# Design review: a minibinder for the PH domain of bovine Rho GTPase-activating protein 15

Target sequence: MVEKEGYLQKAKIADGGKKLRKNWTTSWIVLSSRKIEFYKESKQQALSNMKTGNKPESVDLCGAHIEWAKEKSSRKNVFQITTLSGNEFLLQSDIDFIILDWFHAIKNAID

Starting binder, 90 residues: QRRRRRPKPSLPLTFIDDVDPGEDKGAAAYQKALKKHAKPVRKAAKKLKKENPGAKELVIRFRARPRLVKDANGKELLRFEHTFTIILYD

The predicted pose of the binder on its target:
């Protein structure tokens, strides 16, 4: 069951422990139970455009860590998720109470 | 993990935003619409807190619920129901 969804700014900064160049994109984020999925567009939008085969990047939150990414980014309102597999993601919104609500929802899913 | 106190009555604010799914800039239009809502939501939160000076914490919950709808011409649109719920805790 989907617990939360919406667009956020996203940057994947590590893949399996290997550092990546920071590249911000807009991503449709879906939080369910213990999983986050990153899409280029919402499922409803994909169906309207009659696209098939869009595969999200799926992230298991078991054992993950979440923390605010203060001042080290040129953007404000950024937090980081680090997974047990060594994947690292930054999530961001210009609207502070939206990103705060996302932080809380994801932290609750991790705990 | 932080333990939530019992909630006070909540104040929900709901906005309907329609986005053309065929537009390459649909995500940008969505973000622009959300930014327009921030001011009235902050204003309502400040008012509610002022009216309840004993409250120790204010939380704004946000929910986006997209669905496909058709306009009067039969064109498909993405309709987002955006609900911001202002909650006060003791």
């Amino acid at each position: 069951m989907v617990e939360k969804e919406g667009y956020l700014q996203k940057a994947k900064i590590a893949d399996g422990g290997k550092k990546l160049r920071k590249n911000w994109t807009t991503s449709w984020i879906v939080l369910s139970s213990r999983k986050i999925e990153f899409y280029k567009e919402s499922k409803q939008q994909a169906l309207s455009n009659m696209k098939t085969g869009n595969k999200p990047e799926s992230v298991d939150l078991c054992g993950a860590h979440i923390e605010w990414a203060k001042e080290k980014s040129s953007r404000k309102n950024v937090f980081q998720i680090t997974t047990l597999s060594g994947n690292e993601f930054l999530l961001q919104s210009d609207i502070d109470f939206i990103i705060l609500d996302w932080f809380h929802a994801i932290k609750n899913a991790i705990d | 993990q932080r333990r939530r106190r019992r909630p006070k009555p909540s104040l929900p604010l709901t906005f309907i935003d329609d986005v053309d799914p065929g537009e390459d800039k649909g995500a940008a239009a969505y973000q622009k619409a959300l930014k327009k809502h921030a001011k009235p939501v902050r204003k309502a939160a400040k008012k509610l807190k002022k009216e309840n000076p004993g409250a120790k914490e204010l939380v704004i919950r946000f929910r986006a619920r997209p669905r496909l709808v058709k306009d009067a011409n039969g064109k498909e649109l993405l309709r987002f129901e955006h609900t911001f719920t202002i909650i006060l805790y003791d």

The site spanned three neighbouring target surfaces: a sheet bearing Tyr7 and Trp28, a helix presenting hydrophobic Phe97 and Ile98 among aspartates, and a mostly polar stretch from Gln44 to Asn49. The starting binder met them with its helix, its second and third strands, and the loop around Pro21.

All structures and binding outcomes were computed, not measured. Each mutant was built on and compared with the current lead, the best design up to that point.

## 1. Gln1→Met

Gln1, at the binder's N-terminus, had no steady contact with the target. In the Gln1→Met mutant, the predicted interaction was preserved, and the starting design remained the lead. The pose shifted, but methionine found no lasting partner either, which probably explained the indifference.

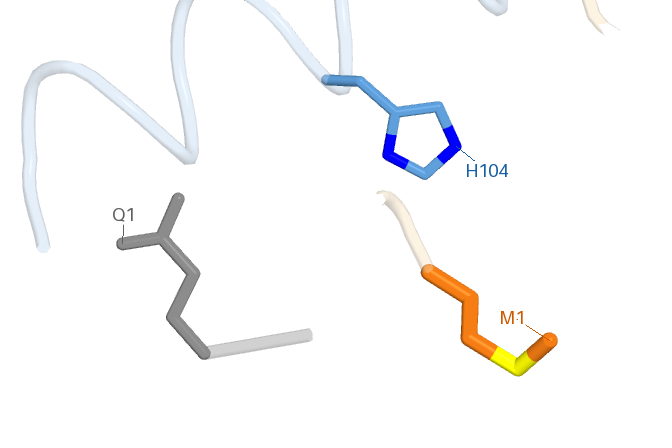
Gln1→Met near target His104, with the old binder laid onto the new pose, the old side chain gray, the new one orange and the target blue. The close-ups each come from a single predicted structure, whose polar contacts are dashed; a bond that most other predictions lack is treated as absent in the text.

## 2. Phe84→Ile

Phe84, on the binder's third strand, rested against target Phe97 and Ile98. Relative to the current lead, Phe84→Ile kept predicted affinity at baseline and was not adopted. Isoleucine only grazed Phe97, and binder Ala27 lost target Thr26, suggesting that the full aromatic contact was dispensable.

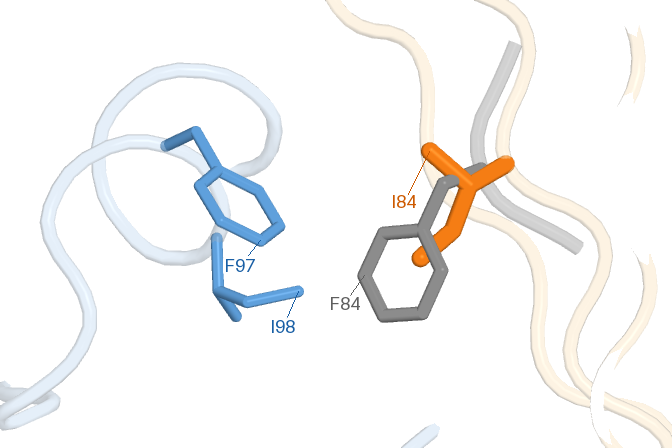
Phe84→Ile beside target Phe97 and Ile98.

## 3. Ile60→Tyr/Pro66→Asn

On the binder's second strand, Ile60 touched target Phe97, and Pro66 touched target Glu5 and Trp28. The paired change did not alter predicted affinity and was set aside. Tyr60 still met Phe97, while Asn66 kept only Trp28. Binder Leu34, Ala38 and Phe80 gained target Ile98, Ile95 and Tyr7, respectively, so gains and losses may have cancelled.

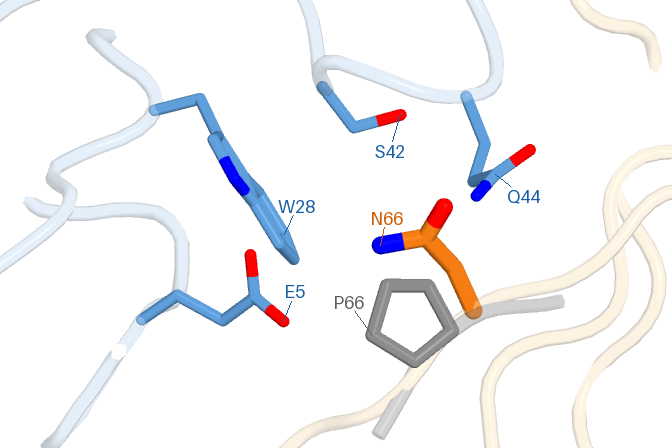
Pro66→Asn with target Glu5, Trp28, Ser42 and Gln44.

## 4. Gln1→Asn

This swap shortened the binder's unengaged first side chain by one carbon. Between the current lead and the mutant, neither was predicted to bind better, so Gln1 stayed. Asparagine, like methionine, formed no steady contact, consistent with a terminus that contributed little.

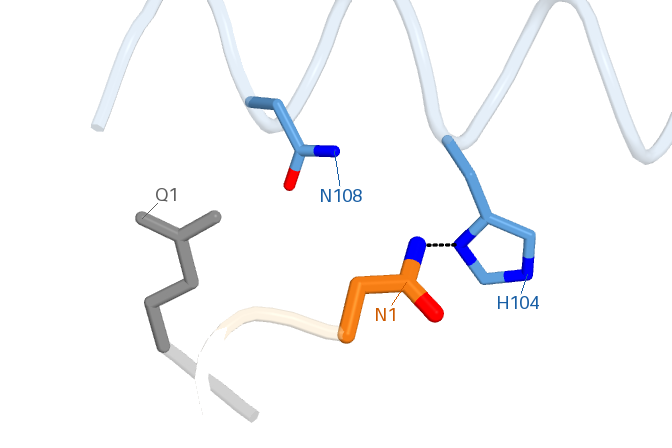
Gln1→Asn near target His104 and Asn108, with the old binder laid onto the new pose.

## 5. Leu11→Lys

Leu11 lay in a binder loop without a regular target partner. According to the model, Leu11→Lys likely enhanced binding, and the mutant became the lead. Lys11 had no steady partner either, so contacts did not explain the gain. A charged side chain may simply have suited the loop better than a greasy one.

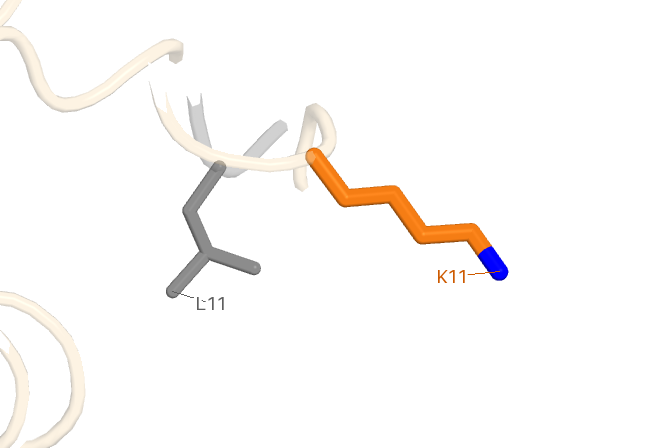
Leu11→Lys, with no target residue close enough to be drawn.

## 6. Lys35→Ala/Ala64→Val

Lys35, on the binder helix, formed a salt bridge with target Asp94 and leaned on Ile95. Ala64, on the binder's second strand, just reached target Glu5. In the double mutant, the predicted interaction was strengthened, and both swaps were carried forward.

Val64 settled against Glu5, Ala35 only brushed Ile95, and binder Ala38 gained contact with Ile95. Valine favors strands and may have filled the gap better, while removing lysine may have let the helix settle. Neither swap could be credited alone, but the salt bridge appeared expendable.

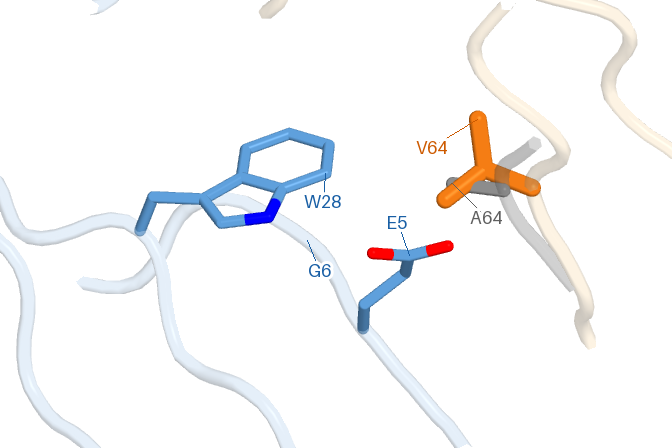
Ala64→Val with target Glu5, Gly6 and Trp28.

## 7. Phe84→Trp

In the current lead, binder Phe84 contacted target Phe97. Against that baseline, Phe84→Trp lowered predicted affinity and was dropped. Tryptophan reached both Phe97 and Ile98, so lost contact was not the explanation. Since the smaller isoleucine had been tolerated, the bulky indole may have crowded this part of the interface.

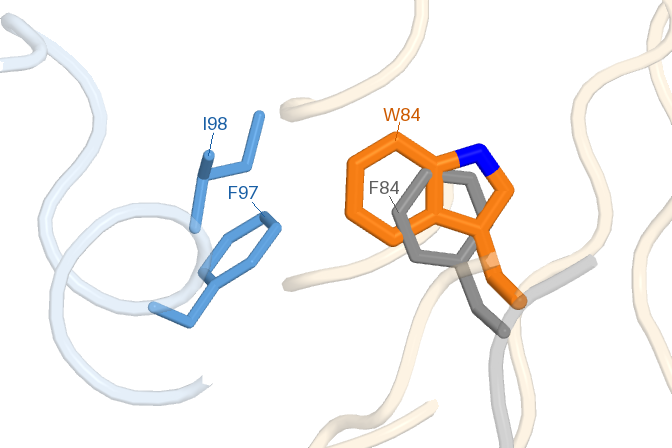
Phe84→Trp beside target Phe97 and Ile98.

## 8. Leu78→Ile

Leu78, on the binder's third strand, had touched target Gln44 and Gln45 at the start but had no steady contact in the current lead. The change to isoleucine left predicted affinity unaltered and was not kept. Ile78 lay against both glutamines, but a hydrocarbon meeting flexible polar side chains probably offered little.

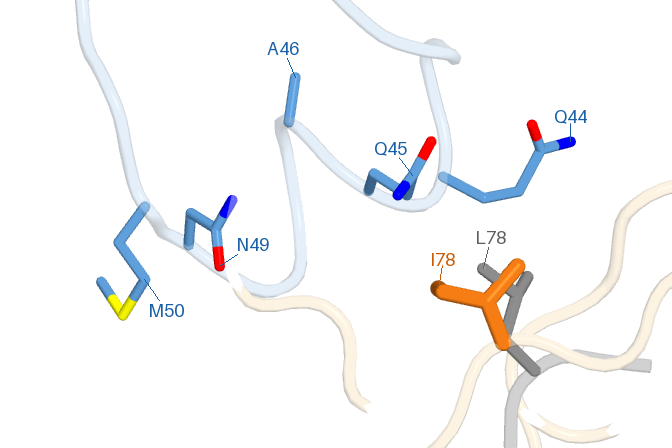
Leu78→Ile with target Gln44, Gln45, Ala46, Asn49 and Met50.

## 9. Gly22→Phe/Tyr30→Val

Binder Gly22 sat in a loop with no stable target contact, while Tyr30, on the binder helix, lay against target Tyr7. Of the two designs, the better predicted binder was by far the current lead, which was retained.

The mutant could not be placed reliably on the target, so its contacts were unknown. Valine may have removed an important aromatic contact, or phenylalanine may have distorted a loop that needed glycine's flexibility. The two effects could not be separated.

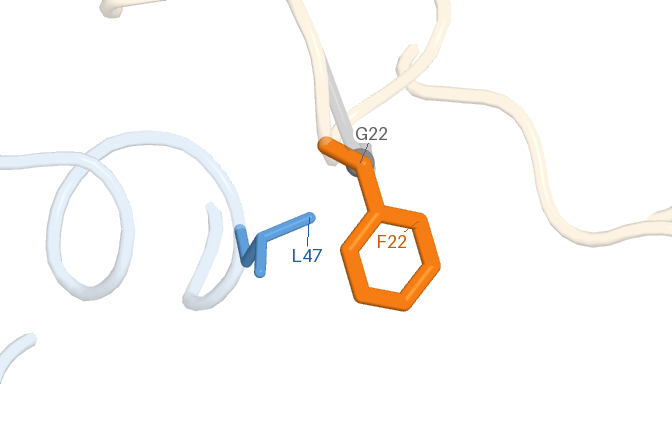
Gly22→Phe near target Leu47, with the mutant laid onto the earlier design's pose.

## 10. Glu23→Lys/Pro40→Lys

Neither Glu23 in the binder's loop nor Pro40 in its helix engaged the target consistently. The model indicated that the pair of swaps likely had no effect on binding, and the lead stood. Lys23 skimmed target Gln45, and Lys40 remained free. Binder Arg61 gained a salt bridge to target Asp101 while binder Val64 lost target Glu5, possibly an even trade.

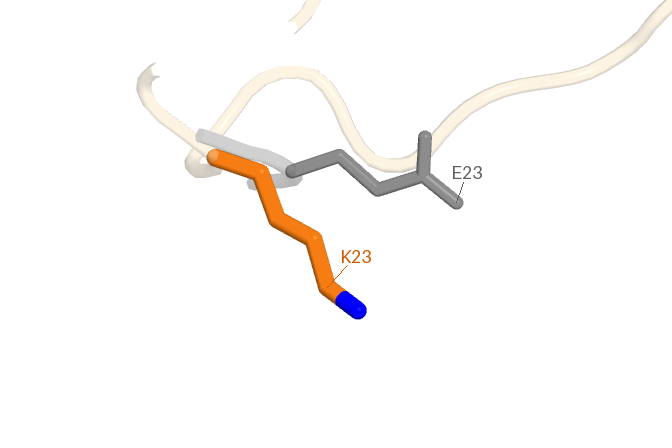
Glu23→Lys, with no target residue near enough to be shown.

## 11. Arg61→Ala/Pro66→Trp

On the binder's second strand, Arg61 made marginal contact with target Asp101, and Pro66 sat against target Glu5 and Trp28. In this mutant, the modelled interaction was weakened, and both swaps were discarded.

Ala61 still grazed Asp101, and Trp66 reached target Trp28, Leu47 and Lys51. The pose shifted, however, separating binder Ala38 from target Ile95 and binder Val64 from target Glu5. The large ring may have displaced the binder, although losing arginine's charge near an aspartate could also have mattered.

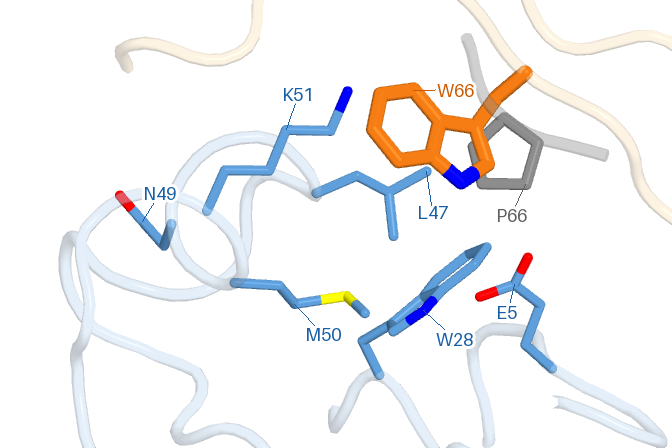
Pro66→Trp among target Glu5, Trp28, Leu47 and Lys51.

## 12. Ala35→Leu

Ala35, on the binder helix, lightly touched target Ile95. Compared with the current lead, Ala35→Leu held predicted affinity level, so alanine stayed. Leucine made fuller contact with Ile95, but that loop residue was perhaps too peripheral for the extra coverage to help.

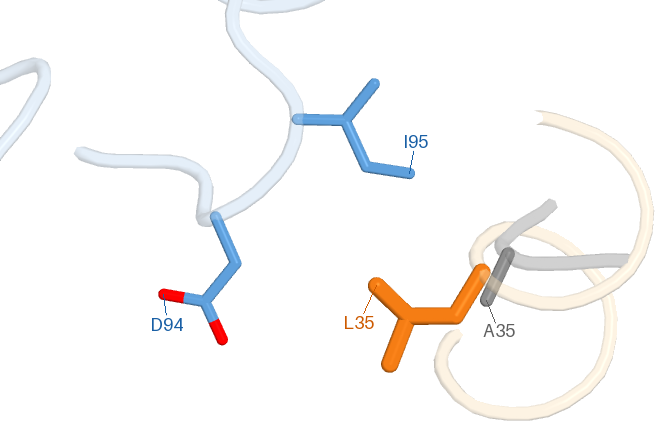
Ala35→Leu beside target Asp94 and Ile95.

## 13. Phe62→Ala

Phe62, on the binder's second strand, made backbone hydrogen bonds with target Lys4 and Asp101 and also pressed against Ile98. The change to alanine increased predicted affinity and was carried forward.

Ala62 gave up Ile98 but kept the hydrogen bonds, which did not need the ring, and binder Tyr30 gained contact with target Gly6. Removing bulk plausibly let the binder sit more comfortably against the target's sheet.

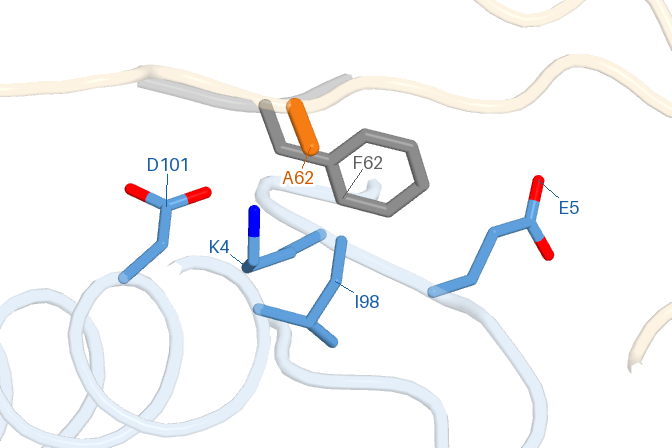
Phe62→Ala with target Lys4, Glu5, Ile98 and Asp101.

## 14. Glu76→Ala

Glu76, on the binder's third strand, was hydrogen-bonded to target Ser48. Neither the current lead nor the mutant emerged as the better predicted binder, and glutamate was retained. Alanine lost the bond and scarcely reached Ser48. Water competes for surface hydrogen bonds, which may have made this one cheap to lose.

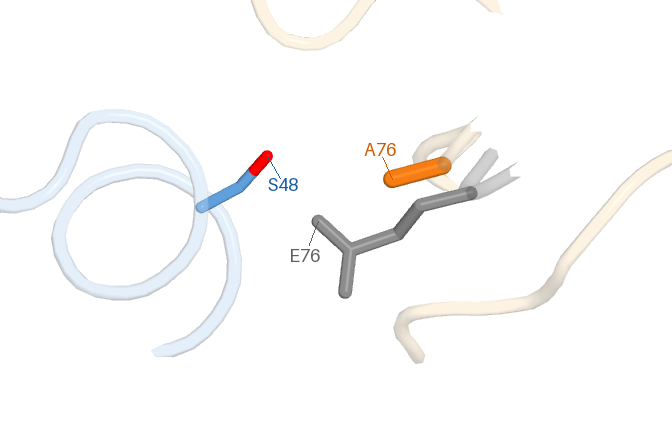
Glu76→Ala beside target Ser48.

## 15. Glu23→Lys

Binder Glu23, now in glancing contact with target Gln45, was this time swapped alone. By the model's account, Glu23→Lys likely diminished binding, and it was rejected.

Lys23 had no steady partner. Binder Pro21 lost its contact with target Ser48 and its backbone hydrogen bond to Asn49, and binder Tyr30 lost target Gly6. The charge reversal may have unsettled the loop. The same swap had been neutral alongside Pro40→Lys in an earlier lead, so its cost apparently depended on the surrounding sequence.

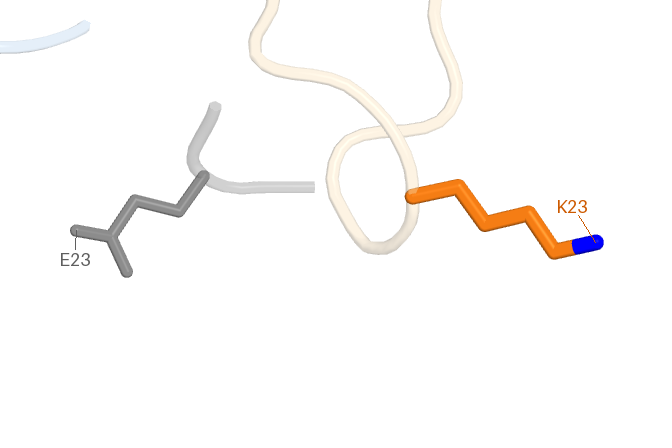
Glu23→Lys, with the old binder laid onto the new pose and no target residue close enough to be drawn.

## 16. Ala38→Leu

Ala38, on the binder helix, sat against target Phe97. In the Ala38→Leu mutant, the predicted interaction was greatly weakened, and the lead was unchanged.

Leu38 touched both Ile95 and Phe97, but binder Val41 lost Phe97, binder Tyr30 lost target Gly6, and binder Pro21 lost its backbone bond to target Asn49. Such widespread losses suggested that leucine acted as a wedge where a methyl group had allowed close approach.

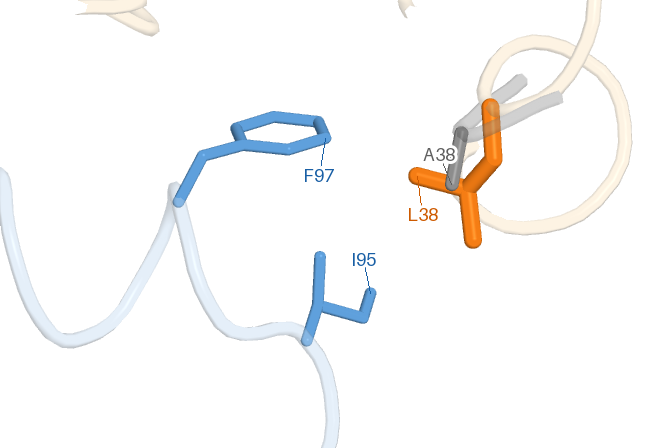
Ala38→Leu beside target Ile95 and Phe97.

## 17. Gly26→Val

Gly26, early in the binder helix, made only faint contact with target Tyr7 and Gln45. With the current lead as the baseline, Gly26→Val raised predicted affinity and was adopted. Valine nestled against Gln45, although binder Tyr30 and Val64 lost target Gly6 and Glu5, respectively. The added side chain probably filled an open space, and replacing glycine may also have steadied the helix.

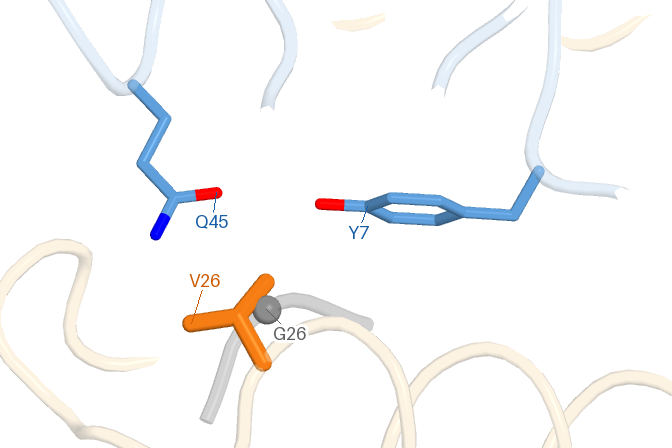
Gly26→Val with target Tyr7 and Gln45.

## The resulting design

The best design was mutant 17, carrying Leu11→Lys/Gly26→Val/Lys35→Ala/Phe62→Ala/Ala64→Val. It was predicted to bind far better than the start, and its interface was modelled with confidence.

Final sequence: QRRRRRPKPSKPLTFIDDVDPGEDKVAAAYQKALAKHAKPVRKAAKKLKKENPGAKELVIRARVRPRLVKDANGKELLRFEHTFTIILYD

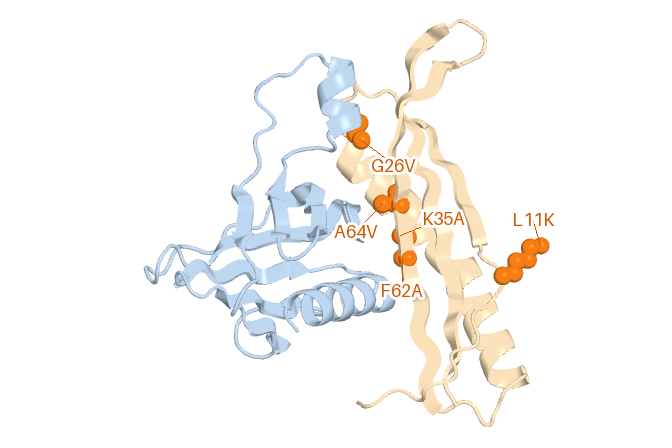
The whole final complex, with the target pale blue, the binder pale orange and side chains that differ from the start as orange spheres.

## What this target wants from a binder

The predictions favored a close hydrophobic fit around target Phe97, supplied by binder Ala38, Val41, Ile60 and Phe84. Beside them, binder Leu34 covered target Ile95 and Ile98, and binder Arg42 formed a salt bridge with target Asp96. Size appeared to matter here: alanine was preferred to a larger residue at binder positions 38 and 62, the latter bonding through its backbone, and position 84 accepted phenylalanine or isoleucine.

On the target's sheet, Tyr7 and Trp28 were covered by binder Ala27, Pro66 and the aromatic Tyr30 and Phe80, none of which was tested alone. Along the target's polar stretch, the favored design used backbone hydrogen bonds from binder Pro21 and aliphatic contacts from Val26, Leu68 and Leu78. The predictions also favored lysine at binder position 11 and the pairing of Ala35 with Val64.

They argued against leucine at binder position 38, tryptophan at 84 and lysine alone at 23, as well as the pairs Gly22→Phe/Tyr30→Val and Arg61→Ala/Pro66→Trp. Overall, they favored modest side chains that fill gaps while keeping the binder seated on all three surfaces, rather than bulk that merely adds local contacts.